Designing a minibinder for a helix-turn-helix protein

The surface covered by this binder had two main parts: a loop running into an arginine-bearing helix, and a neighboring patch of leucines and glutamines leading into the C-terminal tail. It belonged to our target, a helix-turn-helix type 11 domain-containing protein from Pseudomonadota.

The target sequence: MWQLEQVTKQQIAFLRKLYLAHLIDDGQHNLLSLQKHTCMPRRTVQDALAACSDIGIEISFIQDGVRNNSGYYHIQTWGPINSAWVGTHLQQIEQLLQIPTPQLTP

The starting minibinder, 88 residues long: SYRMSPERRAFIESLSEEQLREVLEMLAEQYIEYRRELAEEGREMSPEEVRDFEKMIKAYETQLEEAKRIYERKFGEDAEEVLRRVLA

In silico complex, binder last:
Amino acid sequence: MWQLEQVTKQQIAFLRKLYLAHLIDDGQHNLLSLQKHTCMPRRTVQDALAACSDIGIEISFIQDGVRNNSGYYHIQTWGPINSAWVGTHLQQIEQLLQIPTPQLTP
Amino acid sequence: SYRMSPERRAFIESLSEEQLREVLEMLAEQYIEYRRELAEEGREMSPEEVRDFEKMIKAYETQLEEAKRIYERKFGEDAEEVLRRVLA
């Protein structure tokens, strides 16, 4: 369980990777939909996804050549990460990451 | 709305000075990066995308301002000065 006194840059970067991996595993997302869902800048999302392999999470992009949406991300493996734990702590993770309340038009 | 939720505010209010500095830095970095993305790529965005980016910029700006006010009230330090040191 995270403690409030331990909000650090390293913890935030780690939690971004877990949060994005959870979203990818929970539904079909591309870069744009991740940005809209998380309210994170595009570069922040891209950098976090690229760094997931550093903690053992392998992500691929599945190209959908039939549609204009370009495809979606897929979790090849969670590696050593307990994905169920991420899902059950999602609200706390969102709190630590300071995810703004979305007000975006659908 | 762009304002912090009561739950988010309570969380921010509970943080130590060091933890709140990390939150201020993160909010500022996200705000700066969103503004950079709009400035660099806004001409290639649809009007709806531009509007969404502007909403997110406003959301981060509002939450950053609220977090700064909490920091200054609780710790008696100038939040802008702290951010200049941390972001430099």

All the structures and outcomes here were predicted by computer, and none was tested experimentally. Each mutant was built on the best design so far and compared with it, and mutations were always in the binder.

1. First came E33F, in helix 2. The glutamate lay against target P41 and formed a salt bridge with target R43. As for this mutant, it ended up with far worse predicted binding. It could not be placed reliably on the target, so we can only infer that a rigid ring was too bulky here.

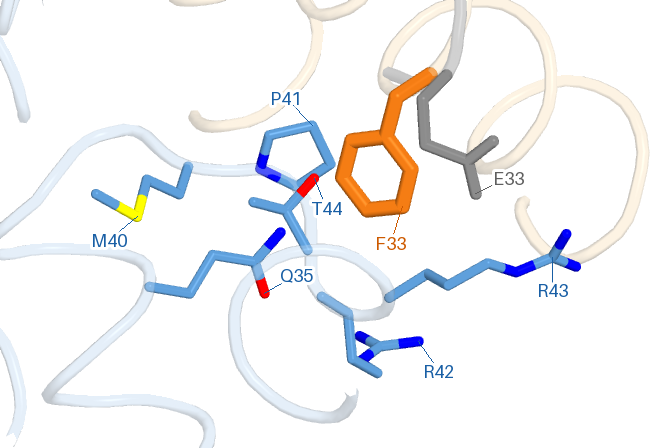
E33F overlaid on the earlier pose, with the old side chain in gray, the new one in orange, and target residues including P41, R43 and T44 in blue. Here and below, any dashes link polar atoms that lie close in one sampled model; only those that persist from model to model count as bonds in the text.

2. D52N changed a helix 3 aspartate that only grazed target K36, L104 and T105. What it did, basically, was reduce predicted binding. The asparagine brushed target C39, and the binder shifted, with its F11 leaving target Q95 and L96. That distant loss may have mattered more than the local change.

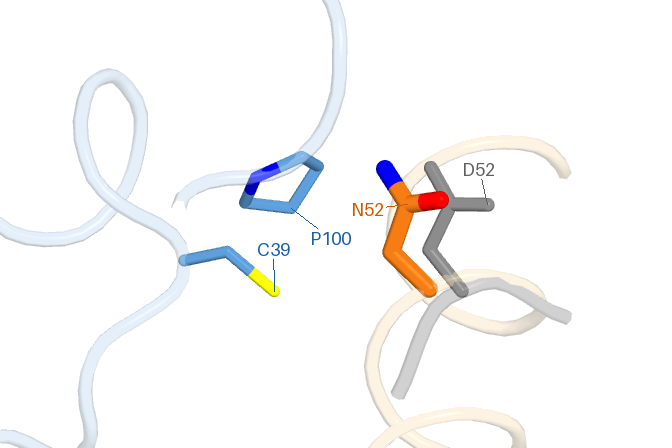
D52N near target C39 and P100, with the old binder overlaid on the new pose.

3. E37V replaced a helix 2 glutamate that rested on target P41 and R42 and hydrogen-bonded to the backbone of target R42 and R43. The change seemed to hurt badly in the prediction. No dependable pose emerged. A carboxylate suits the exposed backbone amides at the start of a helix, and valine presumably could not fill that role.

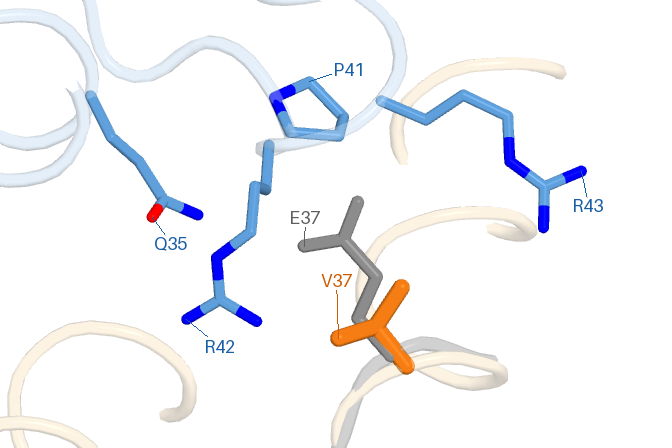
E37V overlaid on the earlier pose, beside target P41, R42 and R43.

4. E25W+E37W altered that same glutamate and another in helix 2, which formed a salt bridge with target K9. The binder ended up far worse in modelled binding, with no trustworthy placement. Losing the backbone bonds was again a plausible cause, though the two mutations were not separated.

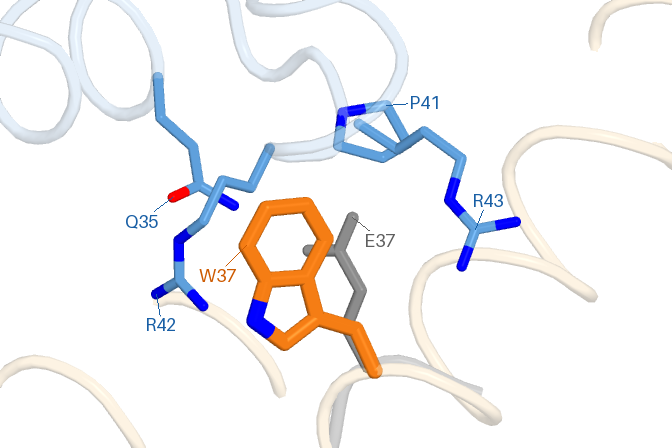
E37W overlaid on the earlier pose, beside target P41, R42 and R43.

5. E33K reversed the charge of the glutamate paired with target R43. Its effect was to cut predicted binding sharply. The pose was uncertain, but a lysine would probably have repelled that arginine.

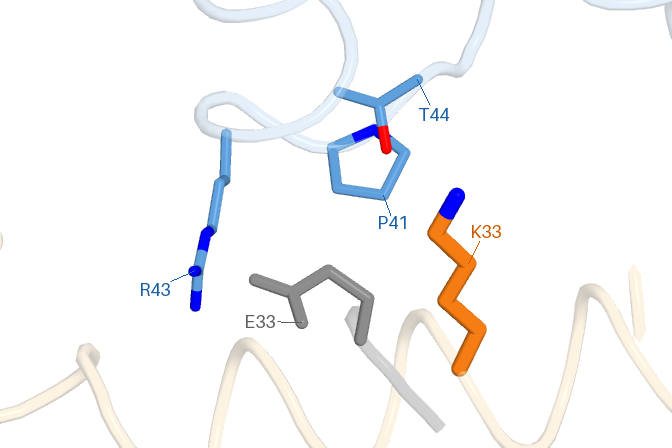
E33K with target P41, R43 and T44.

6. K55T shortened a helix 3 lysine that skimmed the target's tail at Q103, L104 and T105. The change seemed to do nothing much to computed binding. Threonine settled against target P102 and L104, apparently too peripheral a contact to matter.

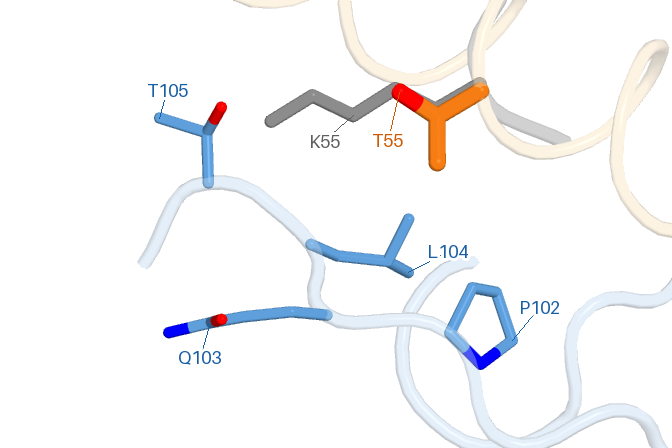
K55T beside target P102 through T105.

7. D52L+F53E changed two neighbors in helix 3: the aspartate near target K36, and a phenylalanine resting on target Q35. With this pair, the binder ended up with better predicted binding, and both mutations were carried forward. The leucine lay against target K36, binder E48 gained a salt bridge to that lysine, and the new glutamate hardly reached target Q35. Leucine may have suited the lysine's hydrocarbon stem, but neither mutation was tried alone.

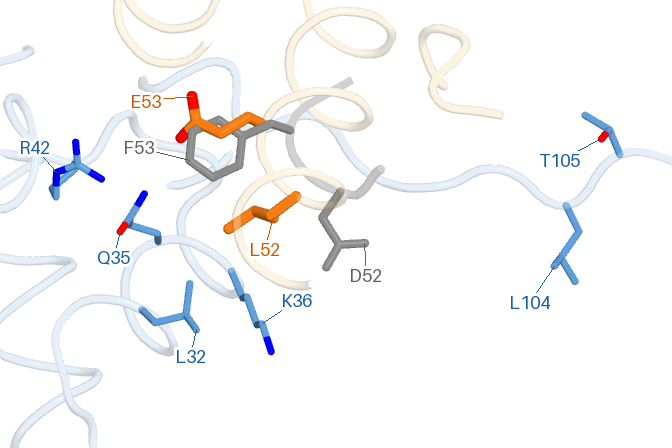
D52L+F53E with target L32, Q35 and K36.

8. F11E put a charge in helix 1, where phenylalanine had covered target Q95 and L96. What that did was greatly reduce expected binding. The glutamate touched target L4 instead, and binder E41 lost its salt bridge to target R42. This patch probably needed a nonpolar partner.

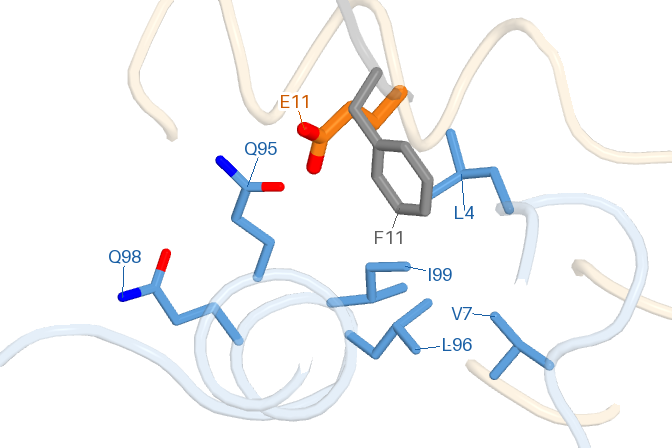
F11E with target L4, Q95 and L96.

9. R8F+F11L changed that phenylalanine along with a helix 1 arginine, which contacted target Q95 and Q98 and hydrogen-bonded to the backbone of target I99. The pair seemed to hurt predicted binding a great deal. The new phenylalanine met target Q98 and I99, and the leucine met target L4 and I99. Giving up the hydrogen bond and the hold on target Q95 and L96 may have been costly in this design, though contacts alone did not settle it.

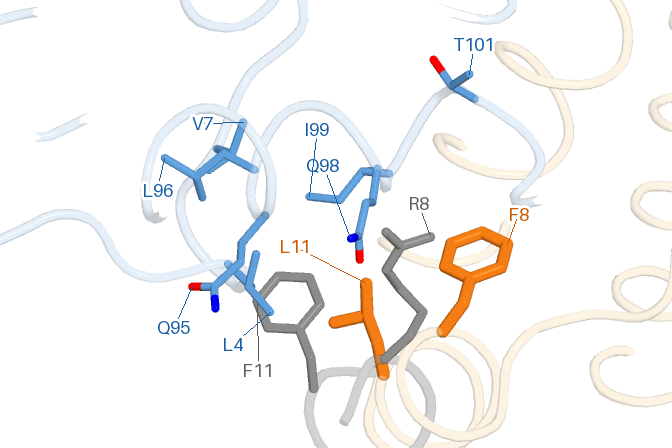
R8F+F11L with target L4, Q95, L96, Q98 and I99.

10. Y34L+M45Q replaced a helix 2 tyrosine and a loop methionine. The tyrosine lay along target C39, M40 and P41, hydrogen-bonding to the backbone of the first two, while the methionine just reached target R42. Here the binder ended up binding better in the model, and both mutations stayed. Leucine kept only target P41, and glutamine remained marginal. Elsewhere, binder R8, E48 and M56 gained contacts with target I99, L32 and M40, respectively, so perhaps the pair let the helices seat more closely.

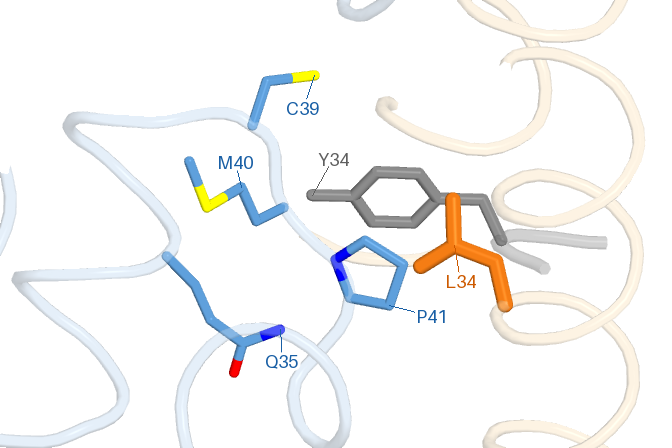
Y34L with target Q35, C39, M40 and P41.

11. R8M+V23W changed the arginine, now bonded to the backbone of target Q98 and I99, and a helix 2 valine that grazed target I99. Basically, this lowered predicted binding steeply. Methionine touched target Q95, and the tryptophan leaned on target Q98, bonding to it through its own backbone. The binder moved, and its E25 lost the salt bridge to target K9. Either the added bulk or the lost arginine bonds could have been responsible.

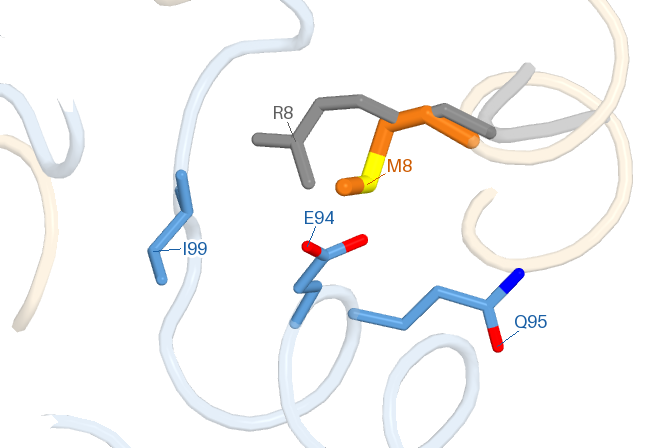
R8M near target E94, Q95 and I99, with the old binder overlaid on the new pose.

12. Y60W enlarged a helix 3 tyrosine that hydrogen-bonded to the backbone of target C39 and touched target T101 and P102. The change seemed to help predicted binding, and it joined the best design so far. Tryptophan kept the bond while lying against target C39, Q98 and P100. The pose shifted, bringing binder Y2 onto target P102 and binder E7 and R8 onto target Q95. The larger ring likely bridged the target's loop and tail better.

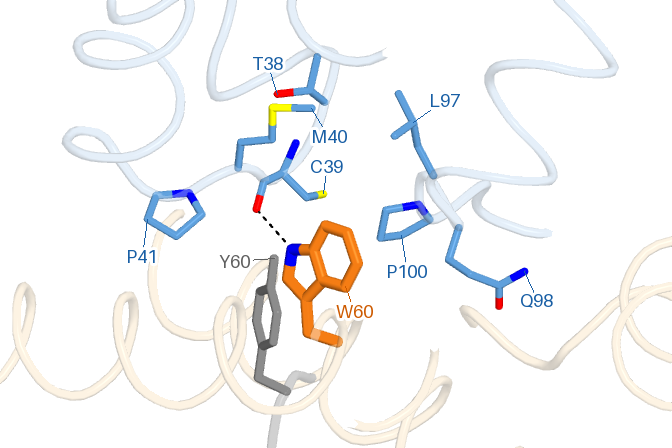
Y60W with target C39, Q98 and P100.

13. F11E+Q30Y changed the phenylalanine on target Q95 and L96, plus a helix 2 glutamine that touched target P41 and hydrogen-bonded to target T44. As for this combination, computed binding ended up worse. The glutamate made little contact, while tyrosine stayed on target P41 and bonded to target R16 instead. Lost nonpolar packing probably contributed, as in mutant 8, and the tyrosine's own effect remained unclear.

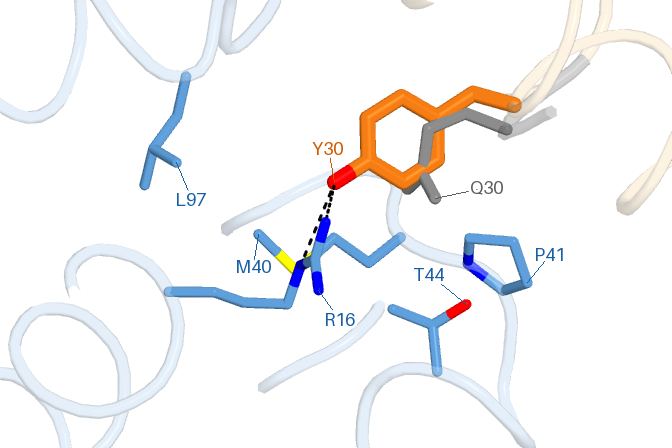
Q30Y with target R16, P41 and T44.

14. E33M+E41R replaced two helix 2 glutamates. The first now touched target P41 and R43 without a salt bridge, and the second formed one with target R42. What the pair did was leave predicted binding about as it was. Methionine kept both contacts, while the arginine scarcely reached target R42. That suggested the bridge was dispensable, unless the two effects cancelled.

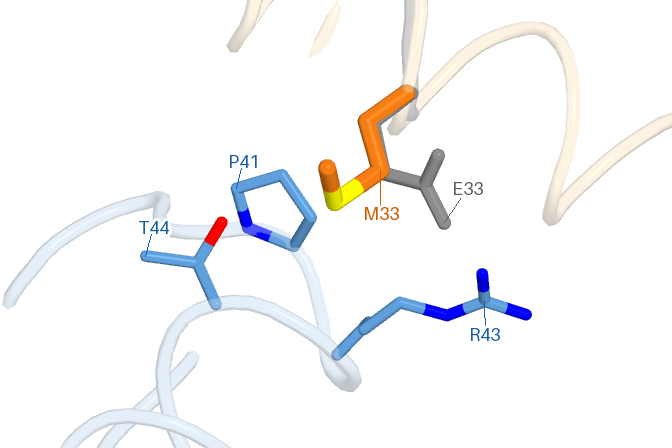
E33M with target P41, R43 and T44.

15. R3N+E33Q changed a loop arginine that brushed target Q103, along with the glutamate on target P41 and R43. These mutations seemed to make little predicted difference. Both new residues kept the old contacts, although binder E7 lost its backbone bond to target Q95. A flexible, neutral side chain apparently sufficed at binder position 33.

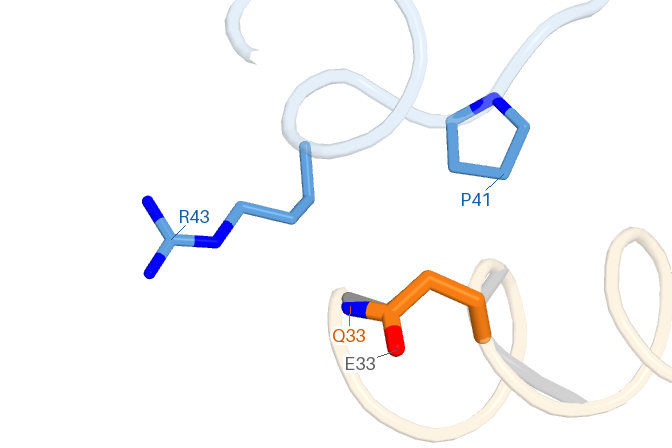
E33Q with target P41 and R43.

16. R3L changed only that loop arginine near target Q103. The binder ended up binding about as well as before in the model. Leucine also made only glancing contact there, so the position was probably too far out to count.

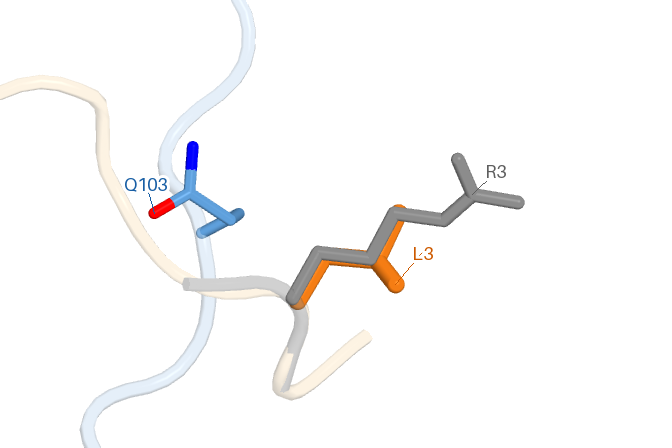
R3L beside target Q103.

17. R8L+F11L replaced the arginine on target Q95, Q98 and I99 and the phenylalanine on target Q95 and L96. Basically, it left expected binding where it was. The binder shifted, with its L8 on target Q98 and I99 and its L11 on target L4 and I99. Those contacts resembled mutant 9's, so they did not explain the different outcome. The smaller residue at binder position 8, or the mutations adopted in between, may have made room.

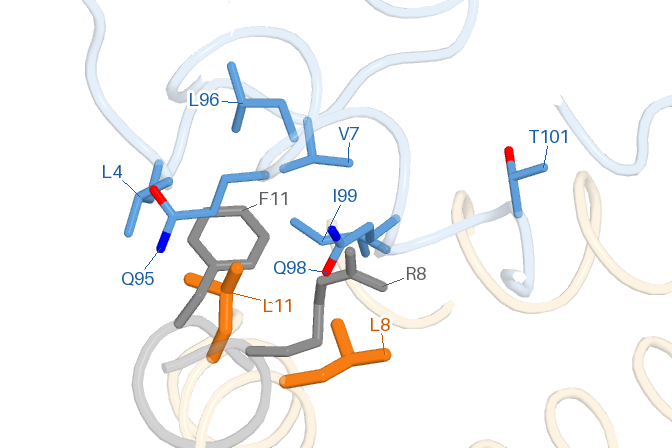
R8L+F11L with target L4, Q95, L96, Q98 and I99.

The best design overall was mutant 12, carrying Y34L+M45Q+D52L+F53E+Y60W. It was predicted to bind far better than the start, with a confidently modelled interface.

Its sequence: SYRMSPERRAFIESLSEEQLREVLEMLAEQYIELRRELAEEGREQSPEEVRLEEKMIKAWETQLEEAKRIYERKFGEDAEEVLRRVLA

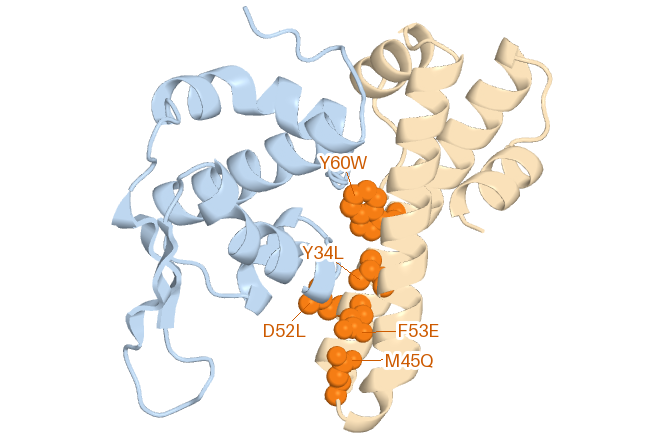
The final complex, with the target in pale blue, the binder in pale orange, and side chains that differ from the start as orange spheres.

So what did this target want? Along binder helix 2, the predictions favored glutamate at 37, bonded to the backbone of target R42 and R43, and a flexible acidic or neutral residue at 33. Leucine at binder position 34, against target P41, was favored together with glutamine at 45. In helix 3, they favored tryptophan at 60, spanning target C39, Q98 and P100, and the pairing of leucine at 52 with glutamate at 53. In helix 1, they favored a nonpolar residue at 11 and arginine at 8, although leucines at both were tolerated in the final design. Binder E22 and E25 paired with target K9, and binder M26 covered target I12 and L97, but none of these was varied alone.

The predictions argued against a hydrophobic residue at binder position 37, phenylalanine or lysine at 33, glutamate at 11, asparagine at 52, and methionine at 8 combined with tryptophan at 23.